Student: The target is a STAS domain-containing protein from Pseudomonadota: MTGNRPSRDAEAIAISDALTFDTVARMLAASESWFRPDAGPLTIDLAGATRVDSAGVALLLEWQERAERAGRKLNFVRAAEQVHQIVQVSGLGKALDLR

The starting nanobody, numbered sequentially along its chain, is: QVQLQESGGGLVQPGGSLRLSCAASGSDFDFLIMGWYRQPPGKQREWVATILRNGSTNYADSVKGRFAISRDNAKNTVYLQMNDLKPEDTAVYYCNAVDEDEESWGQGTQVTVSS

In silico complex, binder last:
């Protein structure tokens, strides 16, 4: 059914777990392979991250940093309203390009 | 601009099944990350399922094992197969499509699970 991934949007990763103090270390370790230097954007779909706290926001920032070091544009899509609110209250709306 | 149209909703008894469809038009469907959300009566819209461009799927815990999302890129359509339906599944179900630039929503289709 699905052929090769299109080059302009070659990689997307779905988050399906909470991003909280209890989960961020495991999530960071799991993400080690995501940030290889590739020619294309990396998209992280946050629809399944149904609970996020300040540790989770810190993880999003770390992912942004790793993507920048790898020379890849990182896009966060489908962040829940709760995530937008925490990012705004923390003053991080400029640092994180959430949708 | 992607346009999304859901269909397949209706009234069903507990334990029954429904299959929702969402037809997409106006954009390159293969590039879209597709999903289903639902809004139960009096509650906020909640995520149900995601299907990535490569066909990988993820589900909310409340529907895991009962619902299956799939996509048919040749028909520009995403599906939600809903089995073993419960009264708690009563909601308006929305199709959602996103890429790096845009997010689009359908108008919704009502699913009512009642005896």

Tutor: All structures and binding effects here are computed estimates, untested by experiment.

Student: Is the binder predicted to attach better after Ile33Leu in CDR1 and Arg53Val in CDR2?

Tutor: No, less well, and with no reliable pose. Ile33 originally packs against target Ala12, while Arg53 grazes target Ala12 and Thr43. Altered branching or the lost charge could be responsible. The starting design stays.

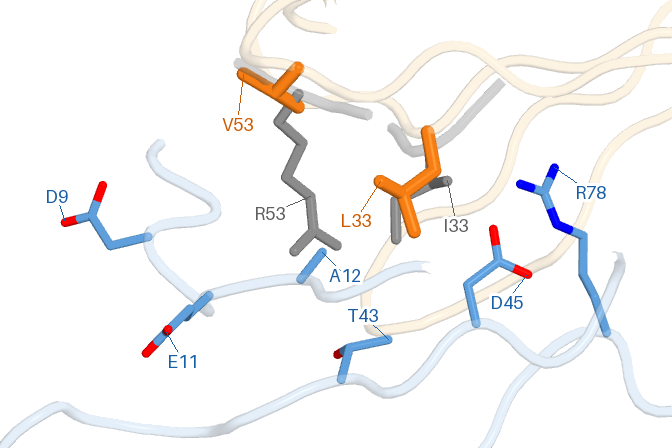
Ile33Leu and Arg53Val near target Ala12 and Thr43, with old side chains gray, new ones orange and target residues blue. Here and below, any dashes link polar atoms that lie close in one sampled model; the description keeps to bonds found in a majority of the models.

Student: Would Gly35Ser in CDR1 with Leu52Phe in CDR2 bind less well?

Tutor: Yes, far less well in the prediction, which finds no convincing pose. Gly35 sits at the edge of target Arg78, and Leu52 rests on target Ala12 and Ala14. Both changes add bulk, so either might crowd these strands and loops.

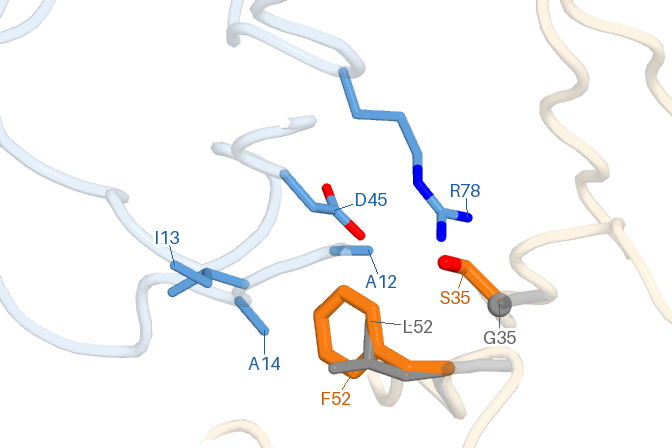
Leu52Phe and Gly35Ser overlaid on the earlier pose, near target Ala12, Ala14 and Arg78.

Student: Tighter or looser after Gly35Lys with Arg53Lys?

Tutor: Much looser, as modelled, with no trustworthy pose. Lys53 keeps its charge, whereas Lys35 would put a long, positive side chain near target Arg78. Both replacements of Gly35 could reflect limited room, but neither comes alone.

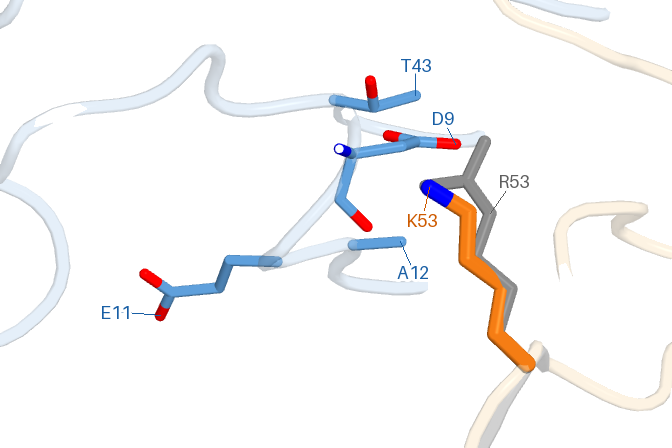
Arg53Lys overlaid on the earlier pose, near target Asp9, Glu11, Ala12 and Thr43.

Student: Any penalty from Asp28Tyr in CDR1 with Asp101Glu in CDR3?

Tutor: None; it's a large predicted bonus, and this becomes the current lead. Position 28 trades its salt bridge with target Arg8 for a glancing contact, and position 101 loses its light touch on target Arg99. Meanwhile, binder Phe31 gains packing on target Asp9, and binder Arg53 hydrogen-bonds to the backbone of target Arg8. The benefit may be indirect, and this round cannot divide the credit.

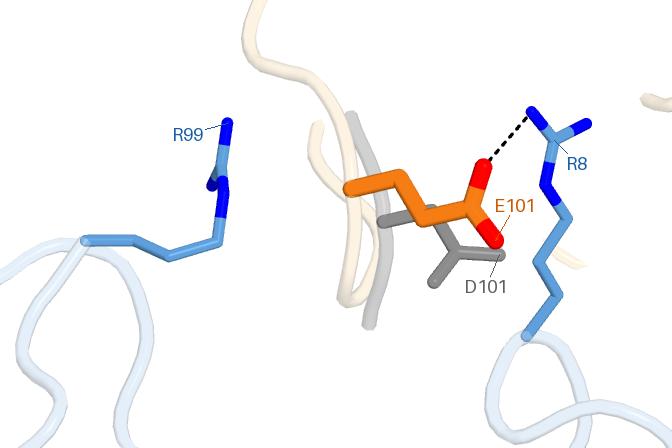
Asp28Tyr and Asp101Glu are this round's changes, with the latter shown near target Arg8 and Arg99.

Student: How do Phe31Leu in CDR1 and Glu103His in CDR3 alter the interaction?

Tutor: It is predicted to weaken. Leu31 packs on target Pro6 and Arg8, where phenylalanine covers Arg8 and Asp9. His103 only skims target Arg78 and Arg99, without the charge that could attract them. Binder Arg53 loses its hydrogen bond, and gains elsewhere, including a salt bridge from binder Asp30 to target Arg8, apparently fail to compensate.

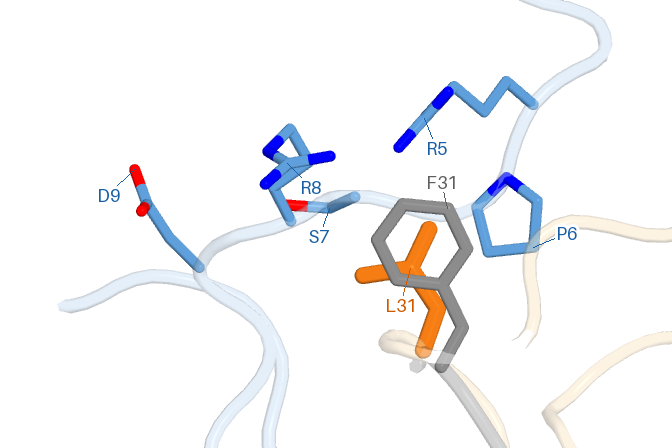
Phe31Leu beside the target loop from Arg5 to Asp9.

Student: Does the binder attach better with Tyr28Glu?

Tutor: No, the prediction is about as before. Tyrosine only brushes target Arg8, and glutamate makes no lasting contact, so the ring seems dispensable here. The current lead keeps Tyr28.

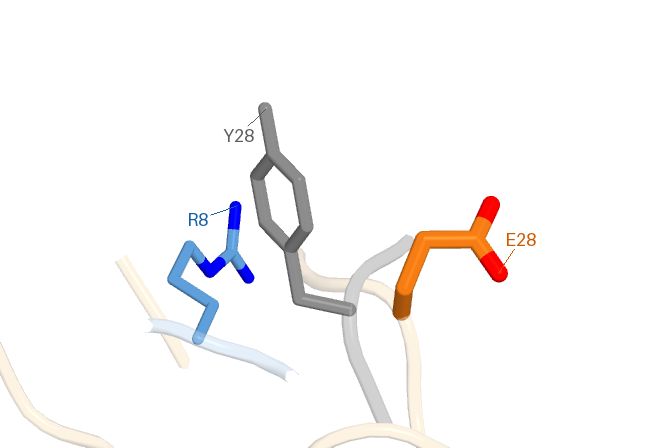
Tyr28Glu with target Arg8.

Student: Would reverting with Glu101Asp bind less well?

Tutor: Yes, predicted binding falls. Asp101 gains a backbone hydrogen bond to target Arg99, and some packing appears elsewhere, but binder Phe31 leaves target Asp9 and binder Arg53 loses its hydrogen bond. Glu101 stays: despite having no steady contact, it may support this arrangement.

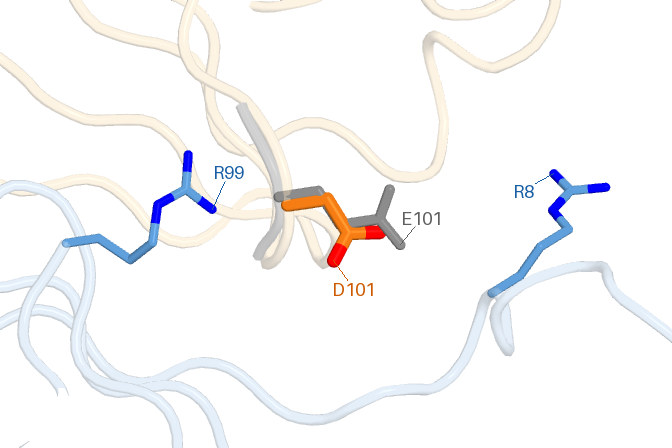
Glu101Asp with target Arg8 and Arg99.

Student: Tighter or looser after Asp99Thr in CDR3?

Tutor: Tighter, by prediction, making this the current lead. Asp99's salt bridge with target Arg8 gives way to a faint threonine contact with target Pro6, and the pose shifts. Binder Leu32 now packs on target Ala10, and binder Ile33 on target Ala12 and Asp45. Binder Phe31 loses its packing, and binder Glu100 its hydrogen bond to target Thr43. A small neutral residue may let CDR1 settle into a better fit.

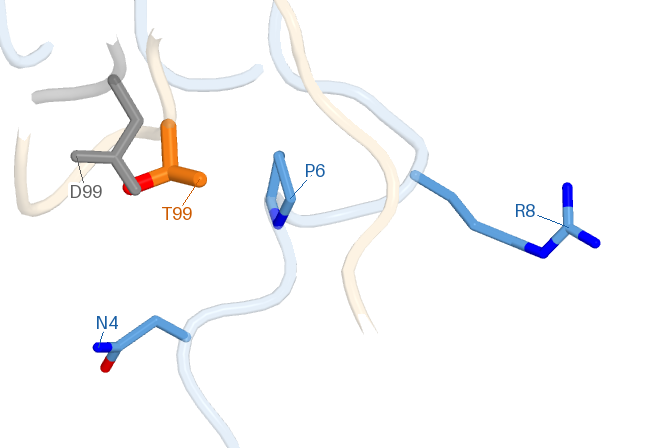
Asp99Thr with target Asn4, Pro6 and Arg8.

Student: Any penalty from Asn96Tyr with Glu101Leu, both in CDR3?

Tutor: Yes, a heavy predicted penalty, with no dependable pose. Asn96 hydrogen-bonds to target Arg78, while Glu101 just reaches target Asn4 and Arg99. A bulky ring could disrupt that bond, though leucine may contribute too.

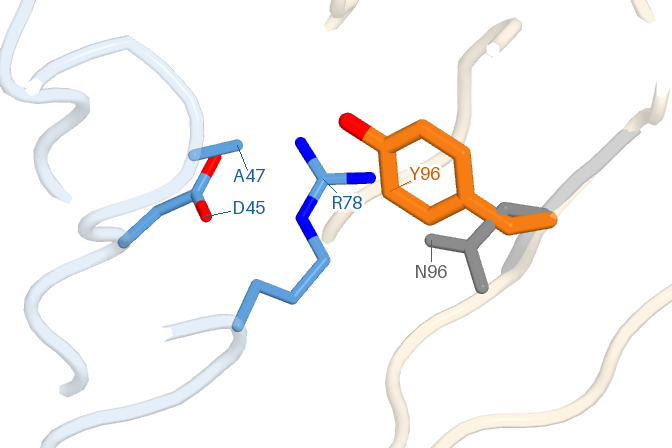
Asn96Tyr overlaid on the earlier pose, near target Asp45, Ala47 and Arg78.

Student: How do Met34Ala in CDR1 and Glu101Asp alter the interaction?

Tutor: They leave it essentially unaltered in the model. Neither residue at 34 holds a target contact, and Asp101 still grazes target Arg99. Binder Glu100 gains packing on target Ser7 as binder Glu103 loses it on target Arg78. Neither change is kept.

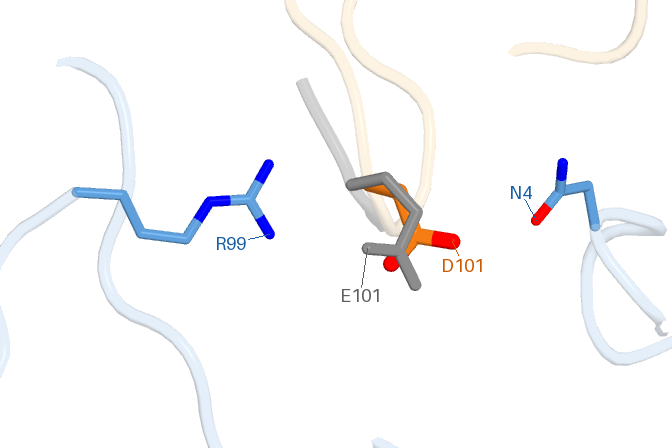
Glu101Asp with target Asn4 and Arg99.

Student: Does the binder attach better with Glu101Asp alone?

Tutor: No, about as before, as computed. It loses only a marginal contact with target Asn4. This change costs binding before Asp99Thr, so its effect seems to depend on the pose. Glu101 remains.

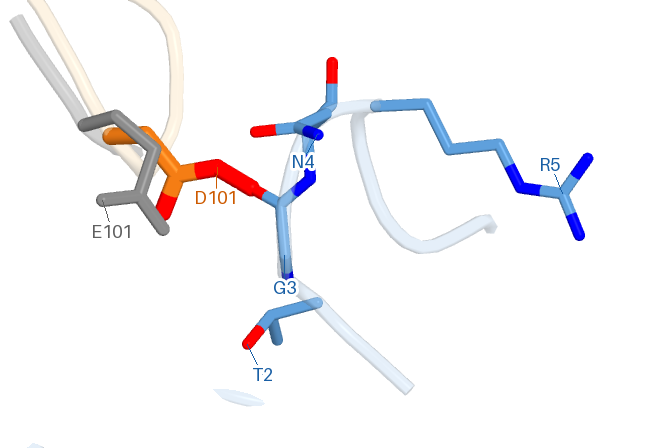
Glu101Asp beside the target stretch from Thr2 to Arg5.

Student: Would Tyr28Asp bind less well?

Tutor: Yes, predicted binding drops sharply. Tyrosine now skims target Arg5, and aspartate has no steady contact. That small difference doesn't explain the drop, and charge alone is a poor explanation, since glutamate is tolerated in the earlier pose.

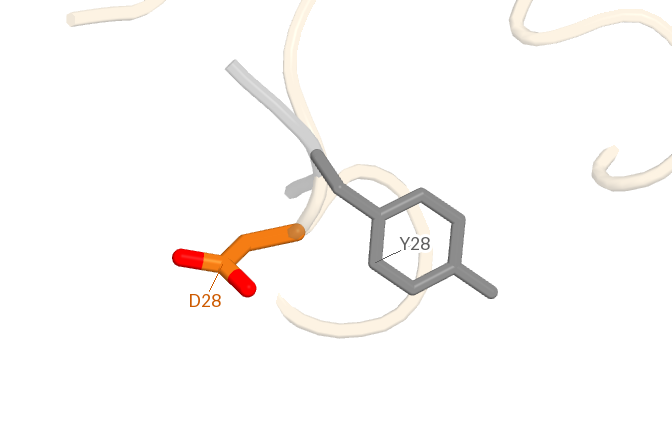
Tyr28Asp, with the old binder overlaid on the new pose and no target residue close enough to draw.

Student: Tighter or looser after Leu32Phe in CDR1?

Tutor: Far looser, in the prediction. Leucine packs on target Pro6 and Ala10, whereas phenylalanine lies on Ala10 and Ala12. Binder Leu52 also loses target Ile13, and binder Glu103 loses target Arg78, suggesting that the larger ring unsettles the wider fit.

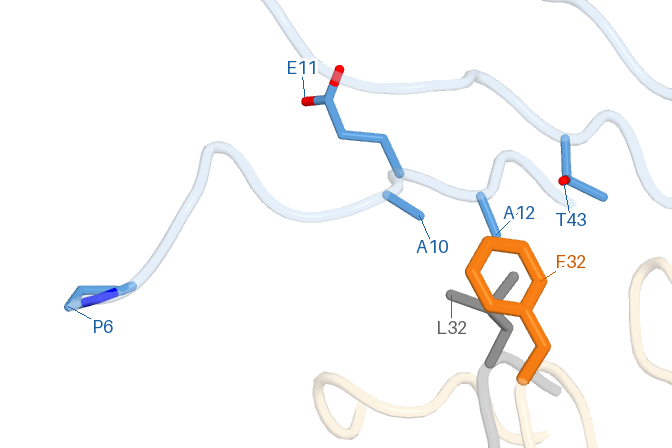
Leu32Phe with target Pro6, Ala10 and Ala12.

Student: Any penalty from Arg53Lys alone?

Tutor: None predicted, and no bonus either, so Arg53 stays. Arginine hydrogen-bonds to the backbone of target Ser7 and Ala10. Lysine merely brushes Ala10, and binder Glu100 loses its packing on target Pro6. Those bonds appear dispensable, which points toward Gly35Lys as the trouble in the earlier pair, although the lead differs.

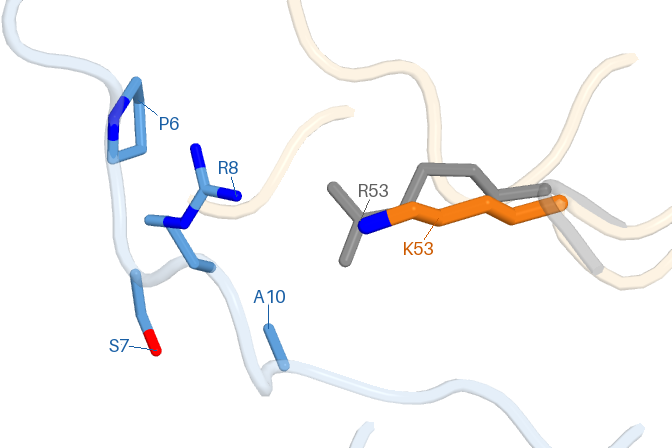
Arg53Lys with target Pro6, Ser7, Arg8 and Ala10.

Student: How does Thr50Ile in CDR2 alter the interaction?

Tutor: It is greatly diminished in the model, and no credible pose emerges. Thr50 hydrogen-bonds to target Arg78. Isoleucine is larger and lacks the hydroxyl, so it probably crowds that arginine or deprives it of a polar partner.

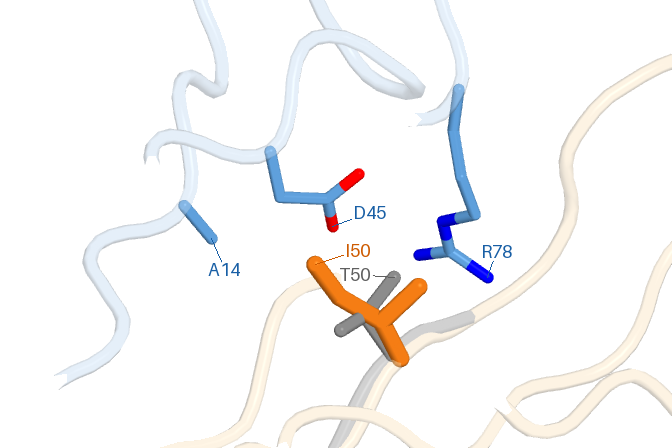
Thr50Ile overlaid on the earlier pose, near target Ala14, Asp45 and Arg78.

Student: Does the binder attach better after Asn54Ser in CDR2 with Glu101Asp?

Tutor: No, it is expected to bind about as before. Neither residue at 54 engages the target steadily, and Asp101 again only grazes target Arg99, consistent with both being peripheral. The current lead stands.

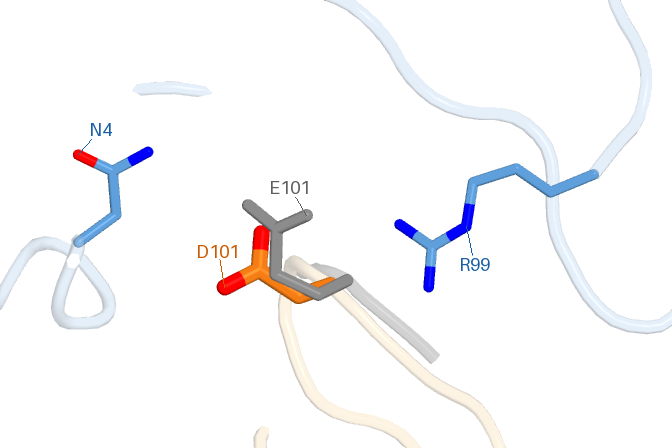
Glu101Asp near target Asn4 and Arg99.

Student: Would Asn58Gln in CDR2 bind less well?

Tutor: Yes, much less well by prediction. Both amides hydrogen-bond to and pack against target Ser16, and the only loss is binder Glu100's packing on target Pro6. The extra carbon may strain the fit, but the contacts don't account for so large an effect.

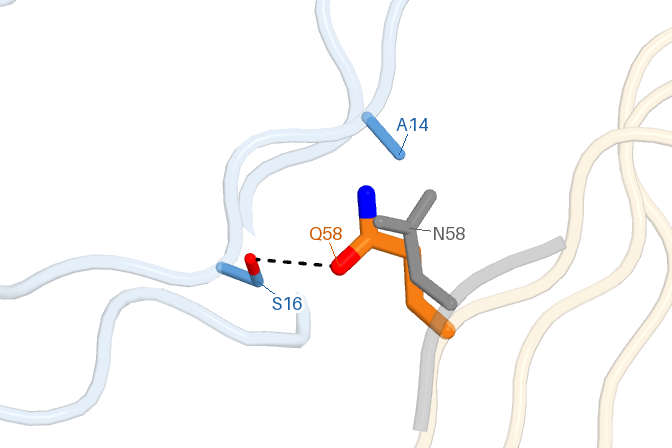
Asn58Gln with target Ala14 and Ser16.

Student: Which design comes out best overall?

Tutor: The one carrying Asp28Tyr, Asp99Thr and Asp101Glu, predicted to bind far better than the start, with a confidently modelled interface: QVQLQESGGGLVQPGGSLRLSCAASGSYFDFLIMGWYRQPPGKQREWVATILRNGSTNYADSVKGRFAISRDNAKNTVYLQMNDLKPEDTAVYYCNAVTEEEESWGQGTQVTVSS

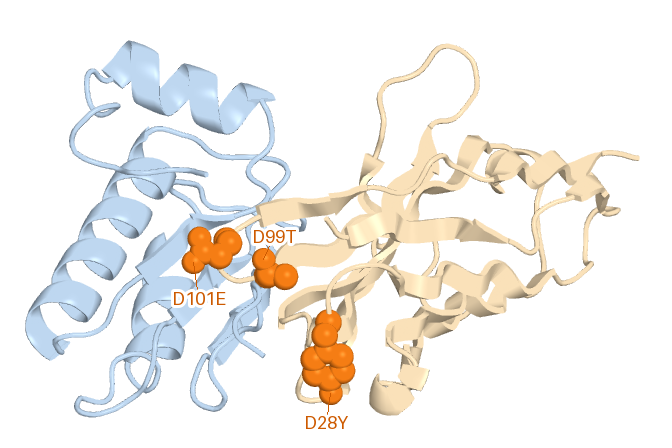
The final complex, with the target pale blue, the binder pale orange and side chains that differ from the start as orange spheres.

Student: What does this target want from a binder?

Tutor: The predictions favor compact polar partners for target Arg78, supplied by binder Thr50 and Asn96, with binder Val98 and Glu103 packing alongside. They favor aliphatic side chains, binder Leu32, Ile33 and Leu52, over target Pro6, Ala10 and the Ala12 to Ala14 strand. Binder Asn58 meets target Ser16, and framework Trp47 covers target Ala47 and Gly48, though that tryptophan is never varied.

At binder position 99, neutral threonine is preferred even over a salt bridge. Position 28 does well with tyrosine, while 53 accepts arginine or lysine and 101 either acid in the final pose.

The predictions argue against aspartate at binder position 28, phenylalanine at 32, isoleucine at 50 and glutamine at 58. Added bulk at 35, 52 and 96 is also suspect, though that evidence comes only from paired changes.